# Working through a nanobody interface, swap by swap

The starting design is a nanobody modelled against a probable molybdenum cofactor guanylyltransferase from the Terrabacteria group.

Target sequence: MTNLRIYESRDPEHLTGIVLAGGASRRIGRDKAFLELGGQPLIAHVIERMARVCAEVLVVASDVRPYANLGVPVVEDRFRGVGVLGGLHAGLEAATHELILAVGCDMPFLNPDLLLAFARWAEGFDVAVLRYRDGEQVEPLHAAYRRTCLPAIEAVIRAGKRRVISFFPRVRVRYVTSAEVAPFDPDLRSFCNVNTPEEWEAVQAEWGRSGTGQQSEAVVE

Starting nanobody: QVQLQESGGGLVQPGSSLRLSCAASGFDFSKYAMHWVRQAPGKGPEWVSIITGKGNQTNYATSVKGRFSISRDNPSKTLYLQMNSLRPEDSAVYYCARIIVYRYDYSGGIVDLYRGQGTQVTVSS

Predicted complex (target, then binder):
């Protein structure tokens, strides 16, 4: 049974949040979406933070059954063998709003103000995405996308491509820098995710250090 | 000011149908996903269903899936819950809500922001 509690969004935007679920992590021995921090699944932490800034939140998965009782709509990704690209397509297609925030289900430390900043940085662009300091890597699972990306995504899927960045040359991309992120999140905590046991240990350590298990009331403004 | 007003509840026999309505005002209804939640006496709130702002995606709690249908009419700013094959365990006060947030603090309750008084559904047998 899902425990329900609502936080008022201070200024909910014309945004759809999509949470990409059903990724690999069988090396951890279970679906990483349901690893628990503070007695709640990782995906529940993600949904909660997205709901603070988005007028709607969708979960996208290739198998919808595990996610049926999370209190959000679950959209099926029907592409075979396409991975994150297919999930992004399904989420963009289902979205009510033109501007979408897309995140991974394993990012429990999302920052609502930074999420809103990505939405604003997407003004005039089809994508707003962090490009790391090395200048070559991006984080496509913490980014803003417009539904105008759909034809470009379809084209690269048909061409047999699987990486999300494969469609970027076909659209207008705003590459956000670490310097722009730093005022919100100097340690890049928003981008912590879980793909390995070592990363899971790091996330647990960060949770214990922050003492955030029940601090929502303390930060309400 | 945001207001949500539920109606359509009543006392019915098992196997009956009811249709709940929720009239929304004071906000741009079509931009928001909307929820139904319910609360039986002495129990915590239970999420029932959600529909996206566009109305193109829905989801249901396992306990009601296949029996309940959520819908919305954005021009009239009205949310609906069609409840078929009602069972005694469906007895509760039903609330509509804008924005449901999933939390790890089990002391949480139903959304008090932007909801009305609820509508009582009693399935007697």
């Amino acid at each position: 049974m899902t425990n329900l509690r609502i936080y008022e969004s201070r200024d909910p935007e014309h945004l759809t949040g999509i949470v990409l679920a059903g990724g690999a992590s069988r090396r951890i021995g279970r679906d990483k979406a349901f690893l628990e921090l503070g007695g709640q699944p990782l995906i529940a932490h993600v949904i909660e933070r997205m709901a603070r800034v988005c007028a709607e939140v969708l979960v996208v998965a290739s198998d919808v059954r595990p996610y049926a009782n999370l209190g959000v709509p679950v959209v099926e990704d029907r592409f075979r063998g396409v991975g994150v690209l297919g999930g992004l397509h399904a989420g963009l297609e289902a979205a009510t709003h033109e501007l979408i925030l897309a995140v991974g289900c394993d990012m429990p430390f999302l920052n609502p103000d930074l999420l809103l900043a990505f939405a604003r940085w997407a003004e005039g662009f089809d994508v707003a995405v962090l490009r790391y300091r090395d200048g070559e890597q991006v984080e496509p699972l913490h980014a803003a996308y417009r539904r105008t990306c759909l034809p470009a995504i379809e084209a690269v899927i048909r061409a047999g491509k699987r990486r999300v960045i494969s469609f970027f040359p076909r659209v207008r991309v705003r590459y956000v820098t670490s310097a722009e992120v730093a005022p919100f999140d100097p340690d890049l905590r928003s981008f912590c995710n879980v793909n390995t046991p070592e990363e899971w240990e790091a996330v647990q350590a960060e949770w214990g250090r922050s003492g955030t298990g029940q601090q929502s009331e303390a930060v309400v403004e | 000011q945001v207001q949500l007003q539920e109606s359509g509840g009543g006392l019915v026999q098992p196997g009956s149908s009811l249709r709940l309505s929720c009239a929304a005002s004071g906000f741009d209804f079509s931009k928001y996903a909307m929820h139904w939640v319910r609360q039986a006496p002495g129990k915590g709130p239970e999420w029932v269903s959600i529909i996206t702002g566009k109305g193109n995606q829905t989801n249901y709690a396992t306990s009601v899936k296949g029996r309940f249908s959520i819908s919305r009419d954005n021009p009239s700013k009205t949310l609906y819950l069609q409840m078929n094959s009602l069972r005694p365990e469906d007895s509760a006060v039903y609330y509509c809500a804008r924005i449901i947030v999933y939390r790890y603090d089990y002391s949480g309750g139903i959304v008090d922001l932007y909801r009305g008084q609820g509508t009582q559904v009693t399935v007697s047998s």

Numbering runs sequentially along each chain. The binder's CDR2 lies across target Glu56, Val72, Pro73, Val75 and Ala94 to Thr96. CDR1 meets target Pro12, His14 and His97, the framework touches Asn69, and CDR3 reaches Tyr7, Gln40 and Glu48. Every structure and binding effect here is computed rather than measured.

Each mutant is made from, and compared with, the baseline: the best design so far.

## G53S and G108R

Problem: Binder Gly53 hydrogen-bonds through its backbone to target Glu56, while Gly108 has no steady contact. How should G53S with G108R rank against the baseline?

Solution: Below it in predicted binding. The mutant finds no reliable placement. Serine may crowd a close backbone approach, but the arginine could also be responsible.

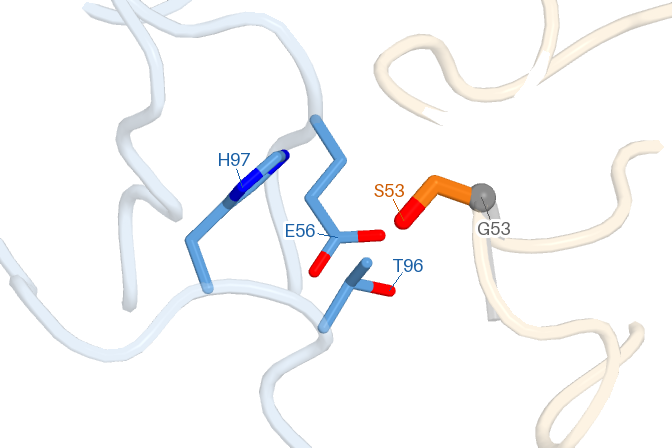
G53S overlaid on the earlier pose near target Glu56, Thr96 and His97, with the old residue gray, the new orange and the target blue. These views use one predicted model apiece and draw its polar contacts as dashes; the description keeps to bonds found in a majority of the models.

## I100V

Problem: Binder Ile100, in CDR3, grazes target Ala51. Does I100V send binding up, down or leave it flat?

Solution: Down, by prediction. No convincing pose emerges, and the faint original contact does not explain why losing one carbon matters.

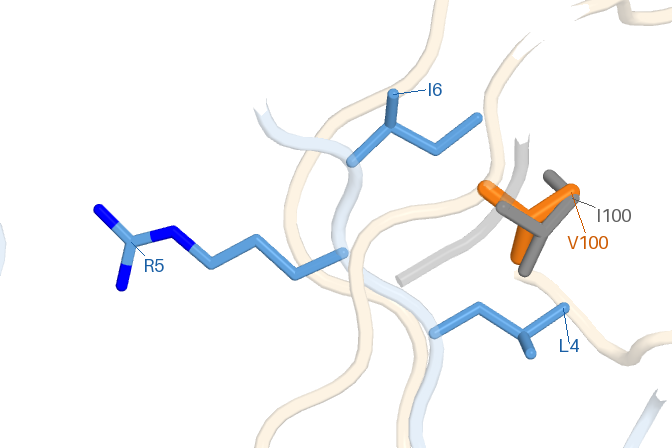
I100V overlaid on the earlier pose, with target Leu4, Arg5 and Ile6.

## Q57V, I99G and L113D

Problem: Binder Gln57, in CDR2, rests on target Val75 and Ala94, while CDR3's Ile99 and Leu113 lack lasting contacts. Are Q57V, I99G and L113D together a gain, a loss or neutral?

Solution: A large predicted gain, and the new baseline. Val57 sits on target Pro73 and Val75, a nonpolar patch that plausibly suits it. The binder shifts, with Lys54 gaining a hydrogen bond to target Glu93's backbone and CDR3 losing bonds to target Gln40 and Ser216. Gly99 and Asp113 stay off the target but may reshape their loop, so the credit cannot be divided.

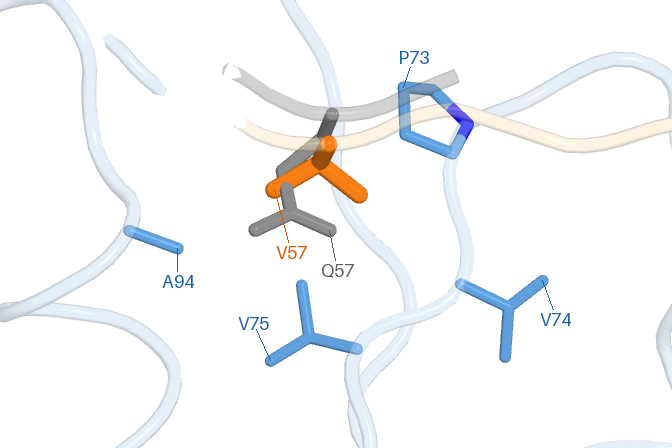
Q57V beside target Pro73, Val75 and Ala94.

## A33S and I100V

Problem: Binder Ala33, in CDR1, brushes target Ala55, and Ile100 now lies against target Ala51 and Glu56. How do A33S and I100V affect complex formation?

Solution: It is predicted to be favoured, and both swaps are kept. Val100 nestles among target Ala51, Ala55, Glu56 and Val57, while Ser33 skims Ala55 and Glu56. Binder Lys31 leaves target His14. Since I100V alone fares worse in the starting design, its effect may depend on the shifted pose or on Ser33.

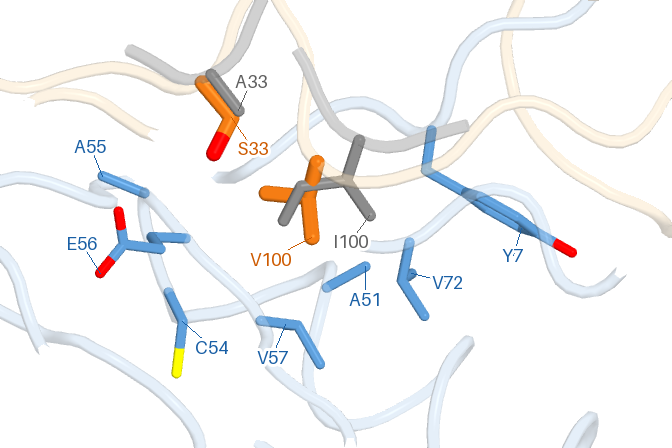
A33S and I100V with target Ala51, Ala55, Glu56 and Val57.

## V57Y, V100I and V111I

Problem: Binder Val57 covers target Pro73 and Val75, Val100 contacts Ala51 and Ala55 to Val57, and CDR3's Val111 grazes target Ile6. What is the net effect of V57Y, V100I and V111I?

Solution: A large net loss in predicted binding. Tyr57 trades target Pro73 for Ala94, and binder Thr52 and Gly53 lose target Glu56, suggesting that the ring displaces CDR2. Ile100 drops target Ala55 and gains a backbone bond with Tyr7, while Ile111 remains peripheral.

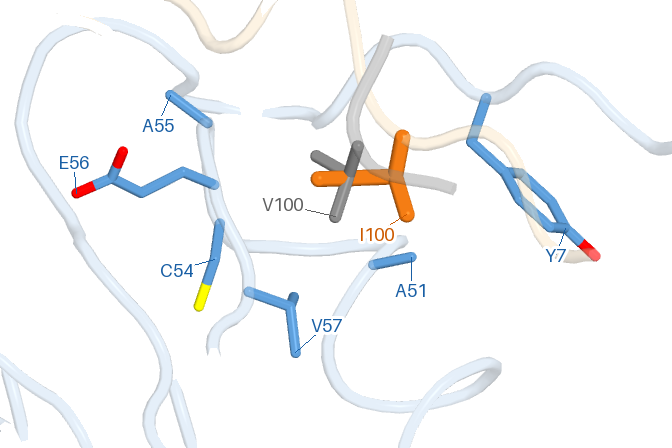
V100I with target Tyr7, Ala51, Glu56 and Val57.

## S107H

Problem: Binder Ser107, in CDR3, only just reaches target Arg5. Does S107H weaken the interaction?

Solution: No, the modelled interaction is essentially unaffected, and the baseline stays. Histidine finds no steady partner, so this position probably contributes little. Binder Gly53 loses its bond to target Glu56 without evident cost.

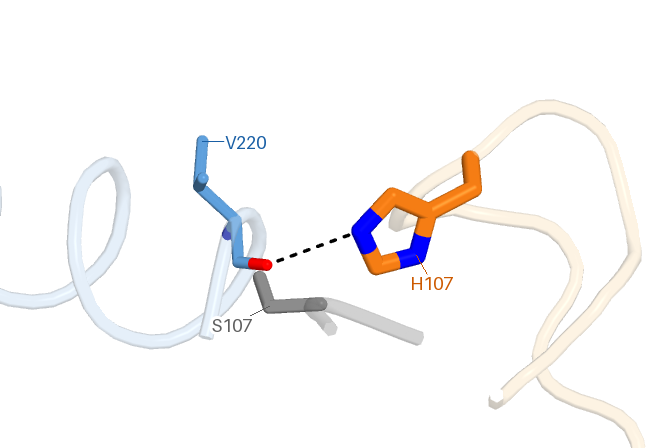
S107H with target Val220, the old binder overlaid on the new pose.

## V100Y

Problem: Binder Val100 fits against target Ala51, Ala55, Glu56 and Val57. Where should V100Y rank against the baseline?

Solution: Below it in predicted binding. Tyr100 touches target Ala51 and Val72 and forms a backbone bond with Tyr7, but gives up Ala55 to Val57. The ring seems too large for valine's niche.

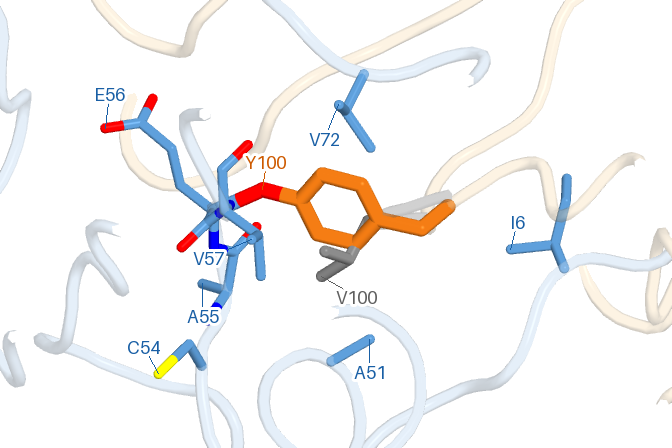
V100Y with target Ala51, Ala55, Val57 and Val72.

## R98F and V100Y

Problem: Binder Arg98, in CDR3, brushes target Ile6, and Val100 occupies that same niche. Up, down or flat: how does R98F with V100Y affect binding?

Solution: Down, as computed. In a shifted pose, Phe98 leans on target Ile6 and Tyr100 on Ile47, Glu48, Ala51 and Val72. Binder Thr62 loses a hydrogen bond to target Asn69. The new packing apparently fails to repay what is displaced.

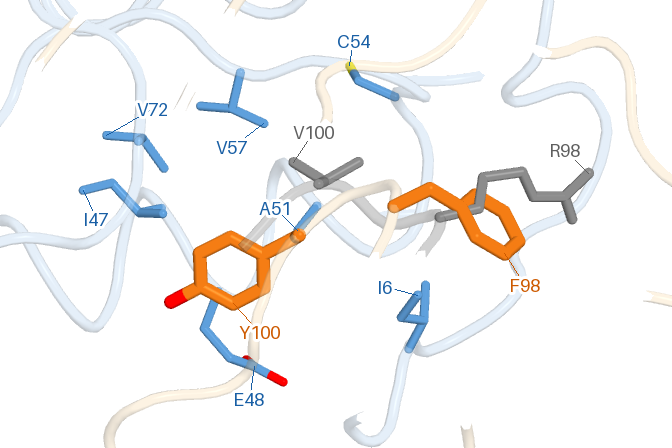
R98F and V100Y with target Ile6, Ile47, Glu48 and Ala51.

## K31G

Problem: Binder Lys31, in CDR1, lies against target His97 and hydrogen-bonds to it through the backbone. Is K31G a gain, a loss or neutral?

Solution: A predicted gain, carried forward. Gly31 keeps the hydrogen bond and sheds the packing. The backbone seems to be what counts, and glycine may let it settle more comfortably.

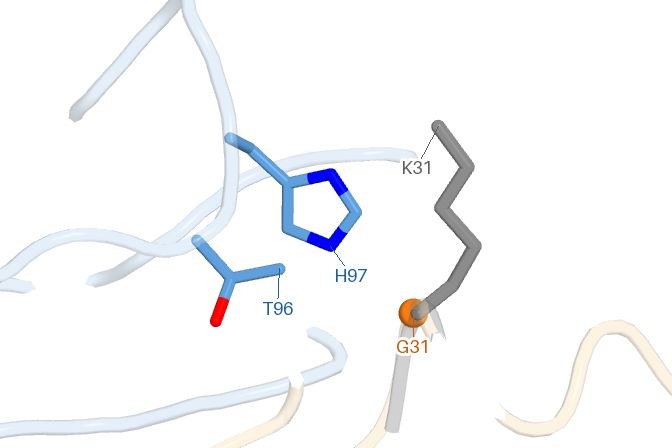
K31G beside target Thr96 and His97.

## G31E and V100I

Problem: Binder Gly31 bonds to target His97. Val100 now has a backbone bond with target Tyr7 and touches Ala51, Glu56 and Val57. What do G31E and V100I do to complex formation?

Solution: It is predicted to be disfavoured. Glu31 adds a hydrogen bond to target His14, but Ile100 loses Tyr7 and Glu56, and binder Tyr102 leaves target Ile47. The CDR3 losses may outweigh the addition, or position 31 may prefer to stay small.

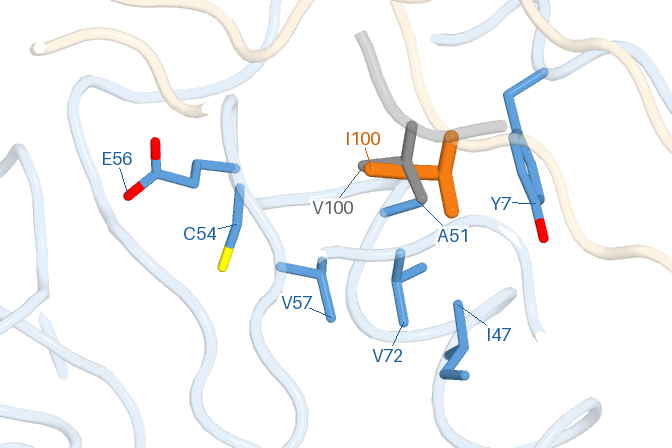
V100I with target Tyr7, Ile47, Ala51 and Val57.

## V57F and V100I

Problem: Binder Val57 rests on target Pro73 and Val75, and Val100 retains Tyr7, Ala51, Glu56 and Val57. What is the net effect of V57F with V100I?

Solution: A large net loss in computed binding. Phe57 trades target Pro73 for Ala94, the binder moves, and Ile100 loses steady contact. The resemblance to Tyr57 suggests that rings fit poorly here, although both come paired with V100I.

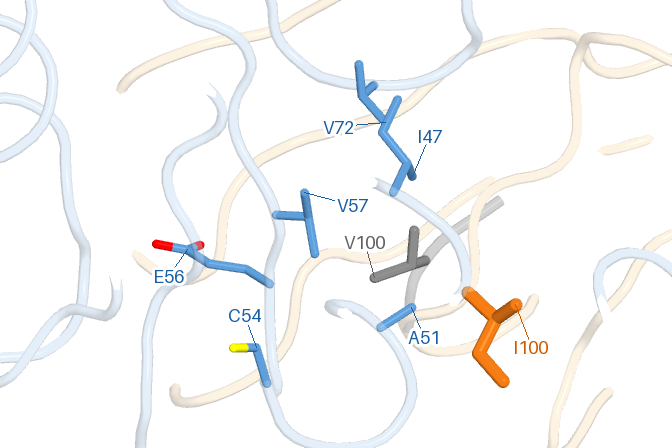
V100I with target Ala51, Glu56, Val57 and Val72.

## G53N and Y114L

Problem: Binder Gly53 makes backbone bonds to target Glu56 and Thr96, and CDR3's Tyr114 touches target Glu8. Does G53N with Y114L weaken the interaction?

Solution: Yes, it is predicted to weaken greatly, leaving no dependable pose. As with serine, there may be no room for a side chain at 53, though neither swap is tested alone.

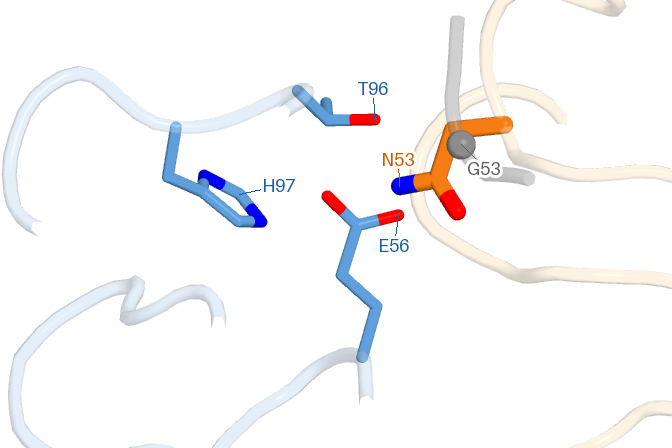
G53N with target Glu56, Thr96 and His97.

## K54N and R103I

Problem: Binder Lys54 bonds to the backbone of target Glu93 and Ala95, near the like-charged Arg147. Binder Arg103 touches target Leu4 and pairs backbones with Leu70. How should K54N with R103I rank?

Solution: Level with the baseline in predicted binding, so neither is kept. Asn54 bonds to the backbone of target Ala94 and Ala95, and Ile103 rests on Leu70. Relief from charge repulsion may be offset by lost bonds, including binder Asn56's to target Ala94.

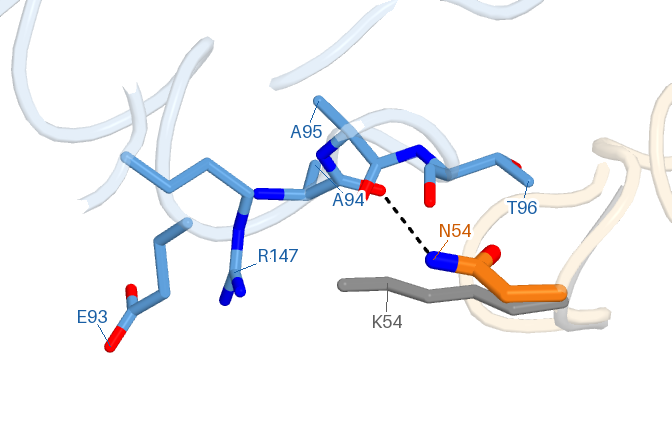
K54N with target Glu93 to Thr96 and Arg147.

## S33T and R98K

Problem: Binder Ser33 now hydrogen-bonds to target Glu56, and Arg98 skims Ile6. With S33T and R98K, is binding up, down or flat?

Solution: Flat, by prediction, and the baseline stands. Thr33 exchanges the Glu56 bond for a backbone bond with target Ala55, while Lys98 forms a salt bridge with target Glu8. These changes may roughly cancel.

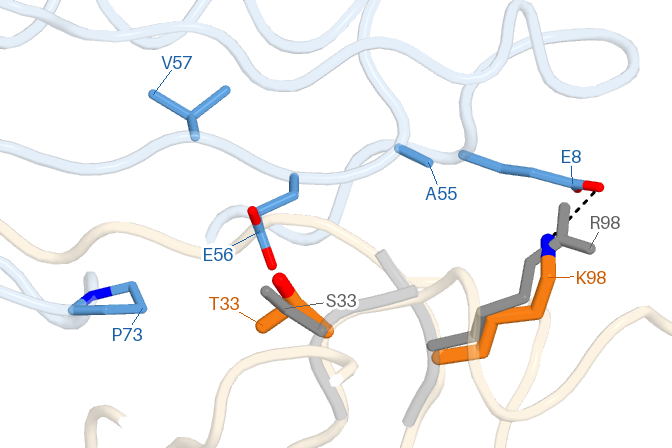
S33T and R98K with target Glu8, Ala55 and Glu56.

## V101A and D105G

Problem: In the binder's CDR3, Val101 leans on target Ile6 and Asp105 grazes Gly39. Is V101A with D105G a gain, a loss or neutral?

Solution: A predicted gain, giving a new baseline. The pose shifts: Ala101 pairs backbones with target Gly71, binder Arg98 forms a salt bridge with target Asp11, and binder Trp47 and Ile50 add packing on target Asn69 and Gly71. Binder Val100 leaves target Ala51 and Glu56, and Gly105 has no steady partner. Together, the smaller residues may let the loop reseat.

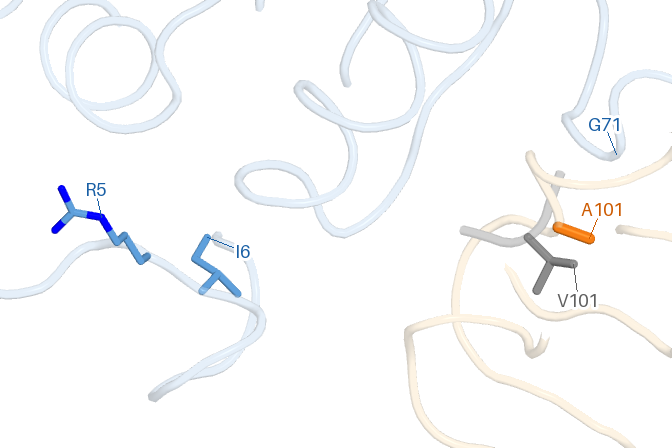
V101A with target Arg5, Ile6 and Gly71.

## S33T, V100I and Y106D

Problem: Binder Ser33 bonds to target Ala55 and Glu56, while Val100 and Tyr106 touch target Val72 and Pro41, respectively. How do S33T, V100I and Y106D affect complex formation?

Solution: They are predicted to leave it about the same, and are not kept. As the pose shifts, Ile100 adds target Ile47 and Ala51, but Thr33 loses Glu56 and Asp106 loses Pro41. Fresh CDR3 contacts, including target Phe34 and Ala44, may compensate.

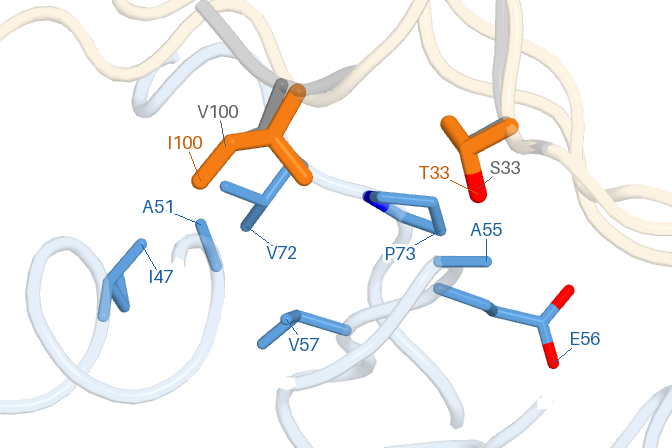
S33T and V100I with target Ile47, Ala51, Ala55 and Val72.

## What this target wants

The best design carries K31G, A33S, Q57V, I99G, I100V, V101A, D105G and L113D. Its interface is confidently modelled, and its predicted binding is far better than the start's.

Final nanobody: QVQLQESGGGLVQPGSSLRLSCAASGFDFSGYSMHWVRQAPGKGPEWVSIITGKGNVTNYATSVKGRFSISRDNPSKTLYLQMNSLRPEDSAVYYCARGVAYRYGYSGGIVDDYRGQGTQVTVSS

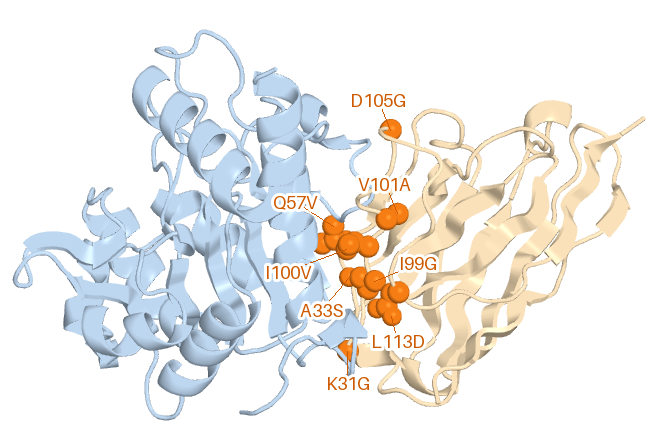
The final complex, with the target pale blue, the binder pale orange and side chains that differ from the start as orange spheres.

The predictions favour a binder anchored by CDR2. Its Ile50, Thr52 and compact, nonpolar Val57 gather around target Pro73, Gly53 bonds to target Glu56 and Thr96, and polar side chains at 54, 56 and 59 hydrogen-bond to the target's backbone.

Around this anchor, they favour small binder residues that make backbone bonds: glycine at 31 facing target His97, serine at 33 facing Ala55, and alanine at 101 facing Gly71. Valine suits binder position 100 in the later poses, though its merit over isoleucine depends on context.

They disfavour tyrosine at 100 and, on the less direct evidence of combined swaps, aromatic rings at 57 and replacements for Gly53.